# Fitting an antibody to a PadR domain

The antibody Fv studied here covers a helix and its flanking loops on a PadR N-terminal domain-containing transcription regulator. One end of this surface offers a leucine among basic side chains, while the other is strongly acidic.

Target sequence: MTEAGPLHDLTAFQRDLLVVTAKNDGAKGLRLKAELEDLYGEEVNHGRLYPNLDTLVQKGLISKSERDKRTNEYRVTARGRRELSHHIRWLIAADDEVEA

Starting antibody: VH: QVQLTESGPGLVAPSQSLSITCTVSGFPRIIFAVHWVRQPPGKGLEWLVVIDIEGNTNYNSALKSRLSISKDNSKSQVFLKMNSLQTDDTAMYYCARLTGKQYWGQGTTLTVSS VL: DIELTQSPATLSVTPGDSVSLSCRASQSIDKYVHWYQQKSHESPRLLIKYADILESGIPSRFSGSGSGTDFTLSINSVETEDFGMYFCQQVYSYPHTFGGGTKLEIK

Predicted starting complex, target first:
């Protein structure tokens, strides 16, 4: 039995951050900040970004590795990809229901 | 797609007030911070002011006493007002989205002259 | 306010040359600098964000580097469409000030 998808326990920001990380596999935090800012049109400050990245790491949806002494890289895990795919299919099913 | 368009008076006498409107299209409402930037003829860019989604503002320190910014979300418009105009306020005035993907208006020229 | 000093004020080059433009901040701004190109009678165009991130749709001959107070925009093999004005802007704190600009012109 597959555990209920952790995406249902994510905030909207955390879901967006997971998607952006999936689109930019291996990116550093500043790249992910820039990508989210493209989406929102408002600043995503350090104090919002990094705790939420850490939450996604703690939930096993992304992984964090050191690029150099000051910089980390973030990748979506195999579990993260499966849960994201599950969520996407759930959204698509809702769209089918609104079809006339 | 997002488009910003400035409209203003063109020519204004010294000591009068400026009012410039930025009209935002391509979105059902303004859901990004809107900035104003000016450029005197042949000179560099000067950041003036921002109004964010929540209506919070930050102003250029040197101009704060003469500037105000407001918005009307129902009209998708942002308003810049500047009081006590002088000839060195002559410039191209831009409204723009500057956070994230950037969109600039074409600008509107203000000339302050007798 | 944070001041940005761009140098040189004018840079005259032949197409094909590689060039570097400097932007120096009056205090540390981490990597919180953007670079713009502006051609005559046009709005500014974002080239580089956060010191070294190339904006989508900008040619790869443009690159940025630096952190803290010293920042560089590099153009590898200048093309004829690259002539114009270049500005840096700090986005570390309000007011988000611009540098005075560097004019890139044909020799």
């Amino acid at each position: 039995m597959t555990e209920a998808g952790p995406l249902h326990d994510l905030t909207a920001f955390q879901r967006d951050l997971l998607v952006v990380t999936a689109k930019n596999d291996g990116a550093k935090g500043l790249r992910l900040k820039a990508e989210l800012e493209d989406l929102y049109g408002e600043e995503v400050n350090h104090g919002r970004l990094y705790p939420n990245l850490d939450t996604l790491v703690q939930k096993g949806l992304i992984s964090k590795s050191e690029r150099d002494k000051r910089t980390n890289e973030y990748r979506v895990t195999a579990r993260g990809r499966r849960e994201l795919s599950h969520h996407i299919r759930w959204l698509i099913a809702a769209d089918d229901e609104v079809e006339a | 797609q997002v488009q910003l368009t400035e409209s203003g008076p063109g020519l204004v006498a010294p000591s009068q007030s400026l009012s410039i409107t930025c009209t935002v299209s391509g979105f059902p409402r303004i859901i990004f911070a809107v900035h104003w930037v000016r450029q005197p003829p042949g000179k560099g860019l000067e950041w003036l002011v921002v109004i964010d989604i929540e209506g919070n503002t930050n102003y250029n320190s040197a101009l704060k006493s003469r500037l105000s910014i407001s918005k009307d979300n129902s009209k998708s418009q942002v308003f810049l007002k500047m009081n006590s105009l002088q000839t060195d306020d002559t410039a191209m005035y831009y409204c723009a989205r500057l956070t994230g993907k950037q969109y600039w208006g074409q600008g509107t020229t203000l000339t302050v002259s007798s | 306010d944070i001041e940005l000093t761009q140098s040189p004020a004018t840079l005259s080059v032949t197409p094909g040359d590689s060039v570097s433009l400097s932007c120096r901040a009056s205090q540390s701004i981490d990597k919180y600098v953007h670079w713009y190109q502006q051609k005559s009678h046009e709005s500014p165009r974002l080239l580089i964000k956060y010191a070294d991130i190339l904006e989508s749709g900008i040619p790869s001959r443009f690159s940025g580097s630096g952190s803290g107070t010293d920042f560089t925009l590099s153009i590898n093999s200048v093309e004829t469409e690259d002539f114009g004005m270049y500005f840096c802007q700090q986005v570390y704190s309000y007011p988000h000030t611009f540098g005075g600009g560097t004019k890139l012109e044909i020799k």

Numbering runs sequentially along each chain. Antibody residues are marked heavy or light, and unmarked residues belong to the target. All structures and binding effects come from computation rather than measurement.

## Design 1

Problem: Heavy K101 in CDR-H3 hydrogen-bonds to D38 through its backbone. Framework residue light K49 rests on A34 and salt-bridges D38. Is predicted binding preserved, improved or reduced following heavy K101→Y and light K49→R?

Solution: Improved, and this becomes the current lead. Both D38 interactions persist, while light R49 hydrogen-bonds to the A34 backbone and heavy R97 to the E37 backbone. These added bonds may help, though neither mutation can be credited alone.

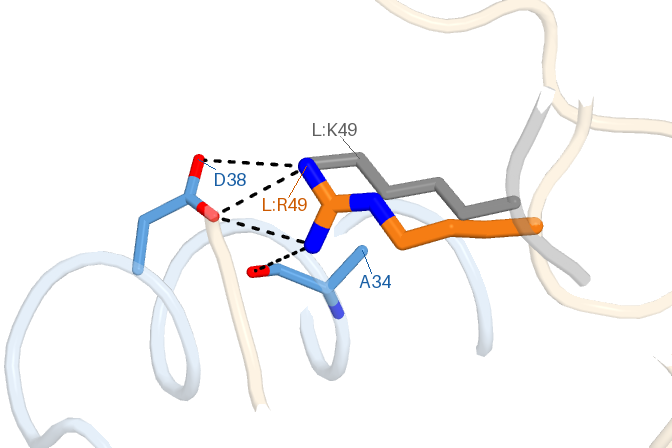
Light K49→R, with the old side chain gray, the new one orange, and target A34 and D38 blue. Each close-up shows one of several predicted models, with close polar atoms joined by dashes; a bond that most other predictions lack is treated as absent in the text.

## Design 2

Problem: Light Y50 in CDR-L2 lies against L30, K33 and A34, hydrogen-bonding to K33 and E37. Is the antibody predicted to bind better with light Y50→L?

Solution: No, far worse, and no reliable binding pose emerges. Leucine is hydrophobic too, but probably cannot replace the flat ring and hydrogen-bonding hydroxyl.

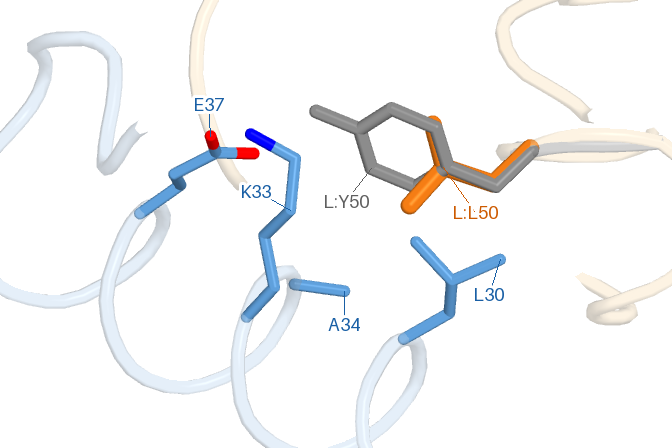
Light Y50→L, overlaid on the earlier pose beside L30, K33, A34 and E37.

## Design 3

Problem: Light I53 in CDR-L2 touches K28, L30 and R31. What is the predicted consequence of light I53→L?

Solution: Enhanced binding is predicted, so the mutation joins the current lead. Leucine touches L30 and R31 but gains no partner, so the contacts do not explain the improvement. Branching farther from the backbone may simply fit better.

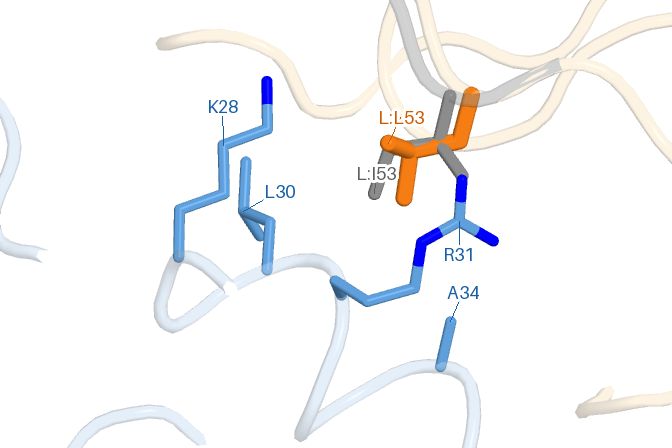
Light I53→L near K28, L30, R31 and A34.

## Design 4

Problem: Heavy A33 in CDR-H1 shares a backbone hydrogen bond with G41, and light D52 in CDR-L2 salt-bridges K28. Is heavy A33→R with light D52→Q beneficial, detrimental or neutral?

Solution: Strongly detrimental in the prediction. Heavy R33 salt-bridges E42, but the G41 bond disappears. Light Q52 only grazes K28 and L30, and light Y32 leaves L30. The new charge pair apparently cannot repay these losses.

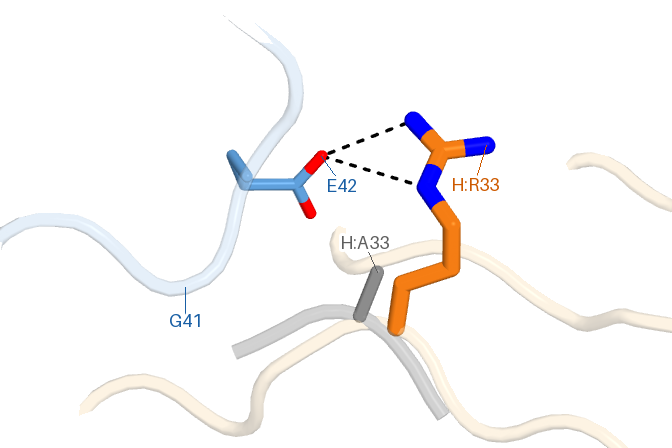
Heavy A33→R beside G41 and E42.

## Design 5

Problem: Heavy D52 in CDR-H2 sits near the similarly charged E42, heavy G100 in CDR-H3 skims E37 and D38, and light Y32 in CDR-L1 contacts L30 and K33. True or false: combining heavy D52→K, heavy G100→W and light Y32→Q boosts predicted affinity?

Solution: False; predicted affinity falls sharply, with no dependable pose. Tryptophan may crowd the helix and glutamine may forfeit aromatic packing, but the mutations' effects cannot be separated.

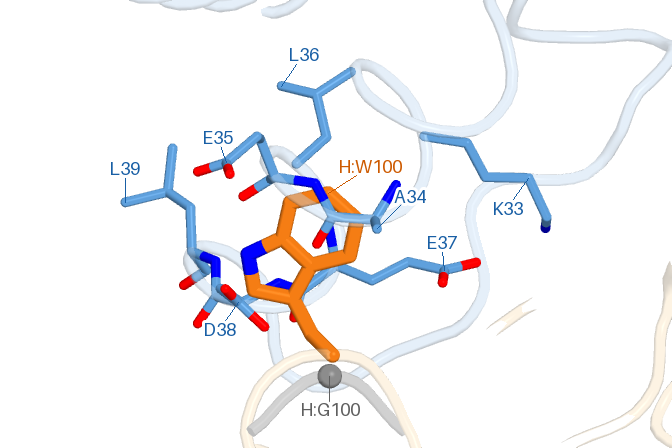
Heavy G100→W, superimposed on the earlier pose against target residues K33 through L39.

## Design 6

Problem: Heavy T99 in CDR-H3 nestles against E37, G41, E42 and E43, while light Y50 packs along the helix and bonds to K33 and E37. If heavy T99→S and light Y50→G were the only differences from the current lead, would predicted binding remain the same?

Solution: No, it is expected to decrease greatly, and the antibody's placement becomes uncertain. Given Design 2, losing the tyrosine could suffice. The serine's own effect is unknown.

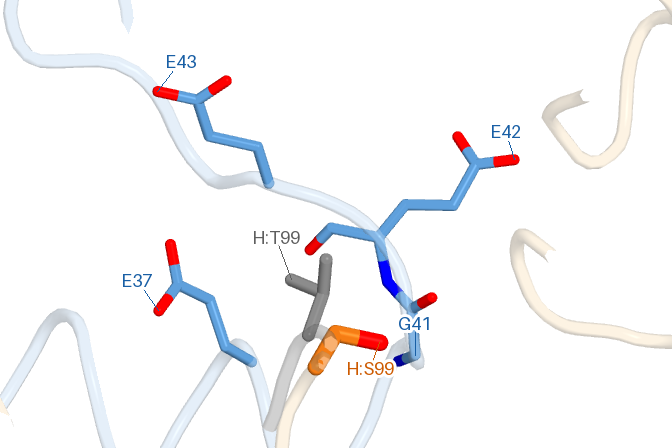
Heavy T99→S, placed on the earlier pose among E37, G41, E42 and E43.

## Design 7

Problem: Light Y50 combines packing against L30, K33 and A34 with hydrogen bonds to K33 and E37. Is modelled binding preserved, improved or reduced following light Y50→W?

Solution: Greatly reduced, with no trustworthy pose. Aromatic character alone seems insufficient, as tryptophan is bulkier and lacks tyrosine's hydroxyl.

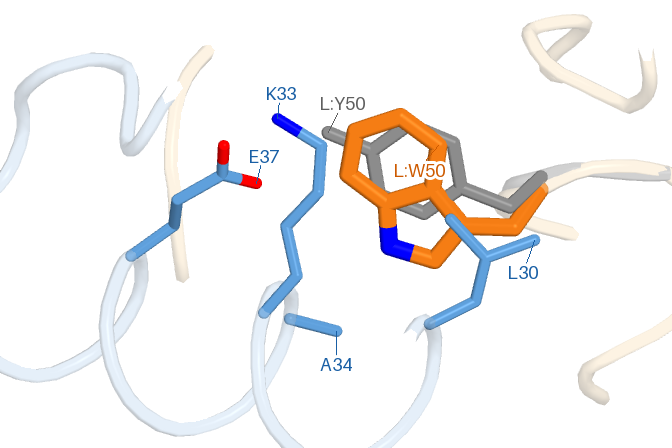
Light Y50→W, overlaid on the earlier pose with L30, K33, A34 and E37.

## Design 8

Problem: Heavy A33 bonds to G41, and heavy I53 in CDR-H2 meets E42 through packing and a backbone hydrogen bond. Light R49 engages A34 and D38. Is the antibody predicted to bind better with heavy A33→R, heavy I53→Y and light R49→G?

Solution: No, much worse, and the complex cannot be modelled confidently. Glycine cannot salt-bridge D38, and the larger heavy-chain residues may crowd the target's loop. Any of these could contribute.

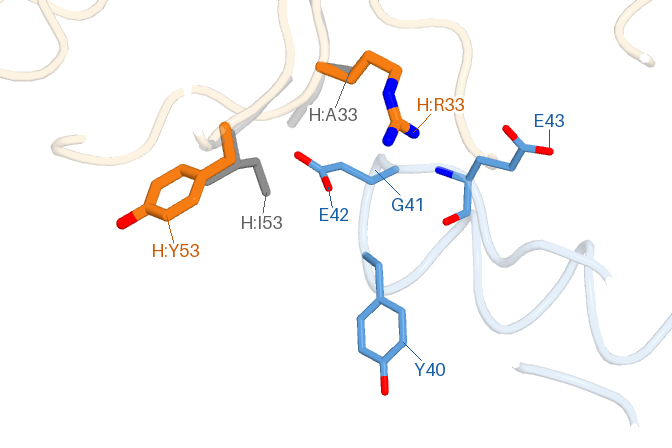
Heavy A33→R and heavy I53→Y, set on the earlier pose near Y40, G41, E42 and E43.

## Design 9

Problem: Light D52 pairs its negative charge with K28. How would you summarise the predicted effect of light D52→S?

Solution: Reduced binding is predicted. Serine makes no lasting target contact, and light Y32 slips off L30. The salt bridge probably helps seat this edge of the interface.

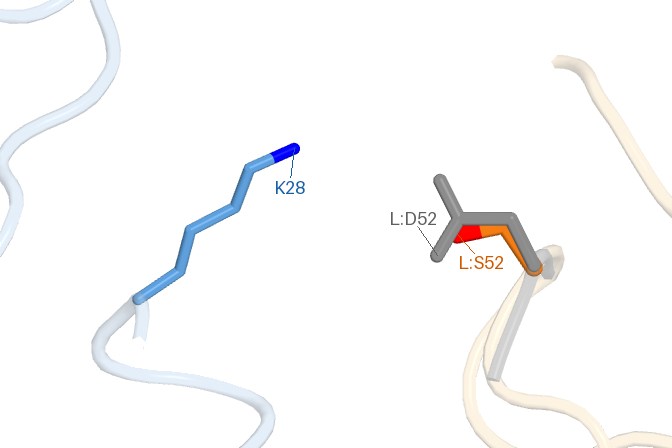
Light D52→S beside K28.

## Design 10

Problem: Heavy D52 lies near E42, heavy T99 contacts E37 and G41 through E43, and the heavy Y101 backbone bonds to D38. Which label fits heavy D52→K, heavy T99→Y and heavy Y101→H together: beneficial, detrimental or neutral?

Solution: Beneficial, as computed, and all three enter the current lead. Heavy K52 rests against E42, heavy Y99 covers E37, E42 and E43, and heavy H101 adds packing to its D38 bond. Heavy R97 now touches G41, and heavy E54 is no longer close to E42. Less repulsion and closer packing plausibly help, although no mutation is isolated.

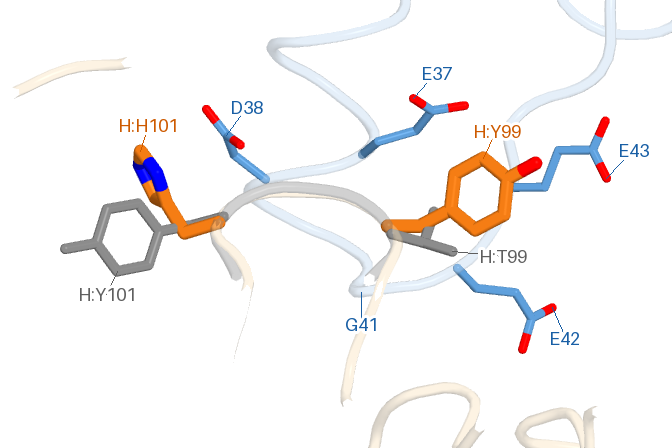
Heavy T99→Y and heavy Y101→H with E37, D38, G41, E42 and E43.

## Design 11

Problem: Heavy G100 only brushes E37 and D38. True or false: heavy G100→H would raise predicted affinity?

Solution: False; computed affinity drops steeply. Histidine packs and hydrogen-bonds with D38, while light Y32 gains a bond to H46 and light Y94 to E43. However, heavy H101 loses D38 and heavy R97 loses G41. A bulky side chain here seems to rearrange CDR-H3 at a cost the new contacts cannot offset.

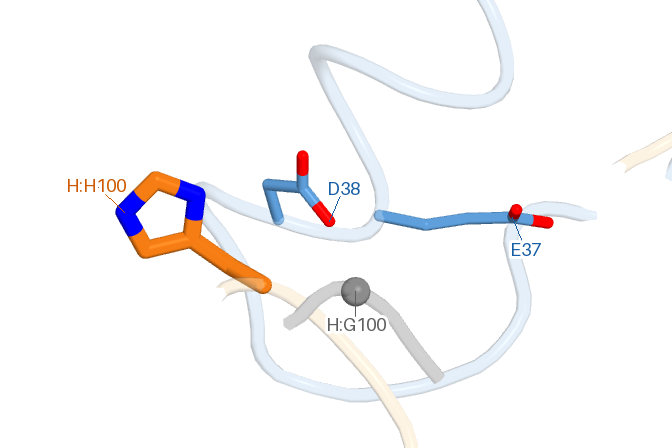
Heavy G100→H next to E37 and D38.

## Design 12

Problem: Heavy Y99 covers E37, E42 and E43, light D52 pairs with K28, and light L53 touches L30 and R31. With only heavy Y99→D, light D52→K and light L53→G, would predicted binding stay the same?

Solution: No, a large decrease is predicted, without a credible pose. Aspartate would face acidic residues, lysine would face K28, and glycine would remove packing. Each is a plausible cause.

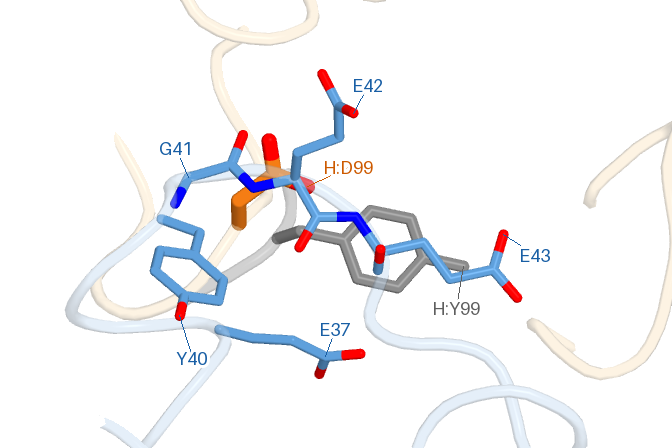
Heavy Y99→D, superimposed on the earlier pose near E37, E42 and E43.

## Design 13

Problem: Heavy G100 scarcely meets E37 and D38, while light L53 lies against L30 and R31. Is predicted binding preserved, improved or reduced following heavy G100→F and light L53→I?

Solution: Sharply reduced. Heavy F100 engages D38 while heavy H101 loses it, echoing Design 11. Light I53 still touches L30 and R31 but reverses an earlier gain, so both mutations may contribute.

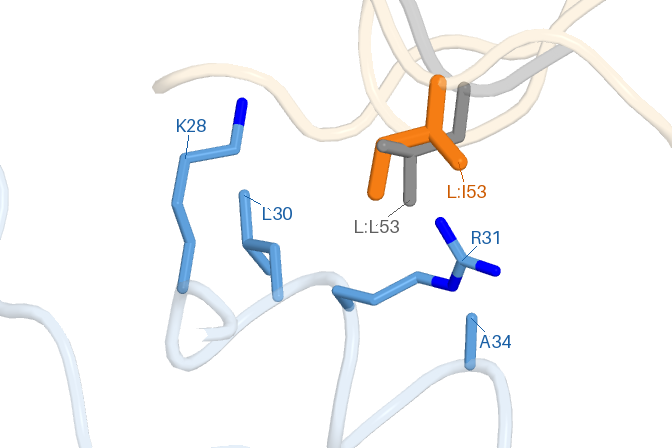
Light L53→I among K28, L30, R31 and A34.

## Design 14

Problem: Light L53 provides nonpolar contact with L30 and R31. Is the antibody expected to bind better with light L53→M?

Solution: No, about the same, and the current lead keeps leucine. Methionine retains both contacts, although light R49 loses its A34 bond. Like leucine, it has no branch next to the backbone, which may explain the tolerance.

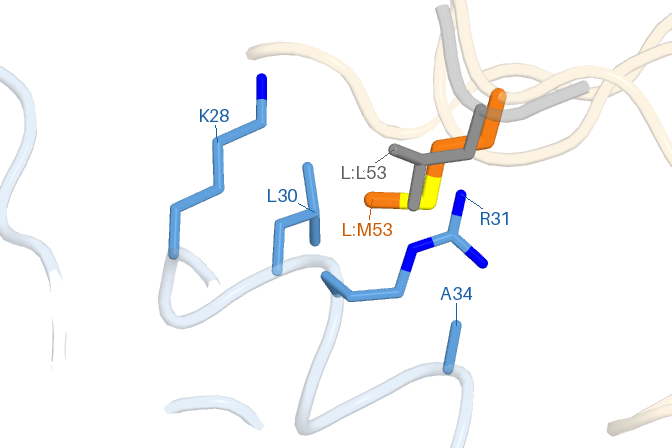
Light L53→M beside K28, L30, R31 and A34.

## Design 15

Problem: Light Y94 in CDR-L3 makes glancing contact with E43. What is the predicted consequence of light Y94→N?

Solution: Essentially unaltered binding is predicted, and the mutation is not kept. Asparagine finds no stable partner, suggesting that the original contact matters little.

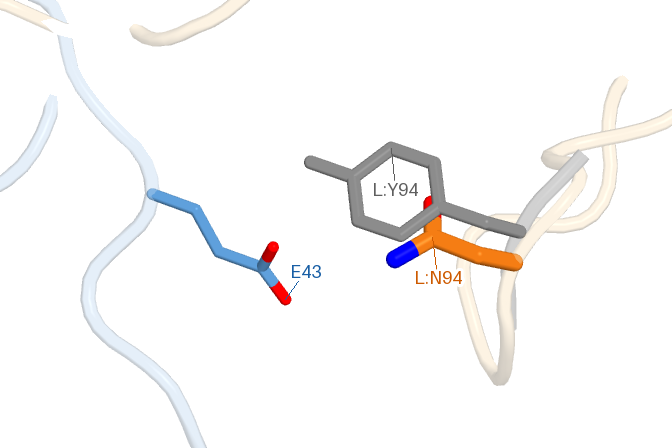
Light Y94→N near E43.

## What this target wants

Design 10 is the best overall, with far better predicted binding than the start. It carries heavy D52→K, heavy T99→Y, heavy K101→H, light K49→R and light I53→L.

Final antibody: VH: QVQLTESGPGLVAPSQSLSITCTVSGFPRIIFAVHWVRQPPGKGLEWLVVIKIEGNTNYNSALKSRLSISKDNSKSQVFLKMNSLQTDDTAMYYCARLYGHQYWGQGTTLTVSS VL: DIELTQSPATLSVTPGDSVSLSCRASQSIDKYVHWYQQKSHESPRLLIRYADLLESGIPSRFSGSGSGTDFTLSINSVETEDFGMYFCQQVYSYPHTFGGGTKLEIK

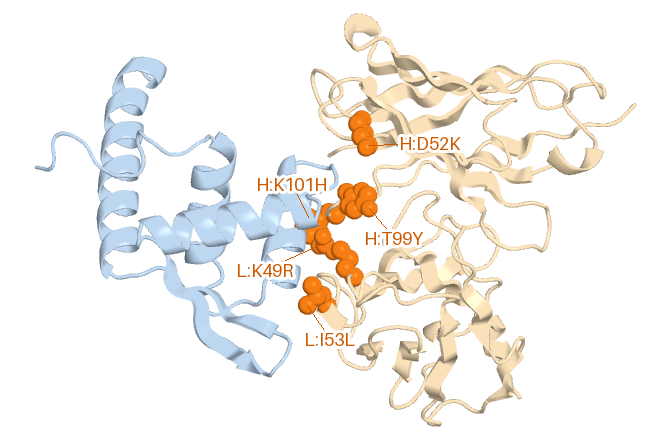
The final complex, with the target pale blue, the antibody pale orange and the mutated side chains as orange spheres.

Along the helix and its basic end, the predictions favor tyrosine at light 50 for packing and hydrogen bonds, aspartate at light 52 opposite K28, and leucine or methionine at light 53.

At the acidic end, they favor a combination tested only in groups: arginine at light 49 and histidine at heavy 101 against D38, with lysine at heavy 52 and tyrosine at heavy 99 against E42. Backbone bonds from heavy A33 and heavy I53 hold the target's loop, and heavy R97 bonds to the D38 backbone.

The predictions argue against replacing light Y50, adding bulk at heavy G100 and, less directly, enlarging heavy A33 or introducing like charges across the interface. New contacts are a poor trade when they displace better ones.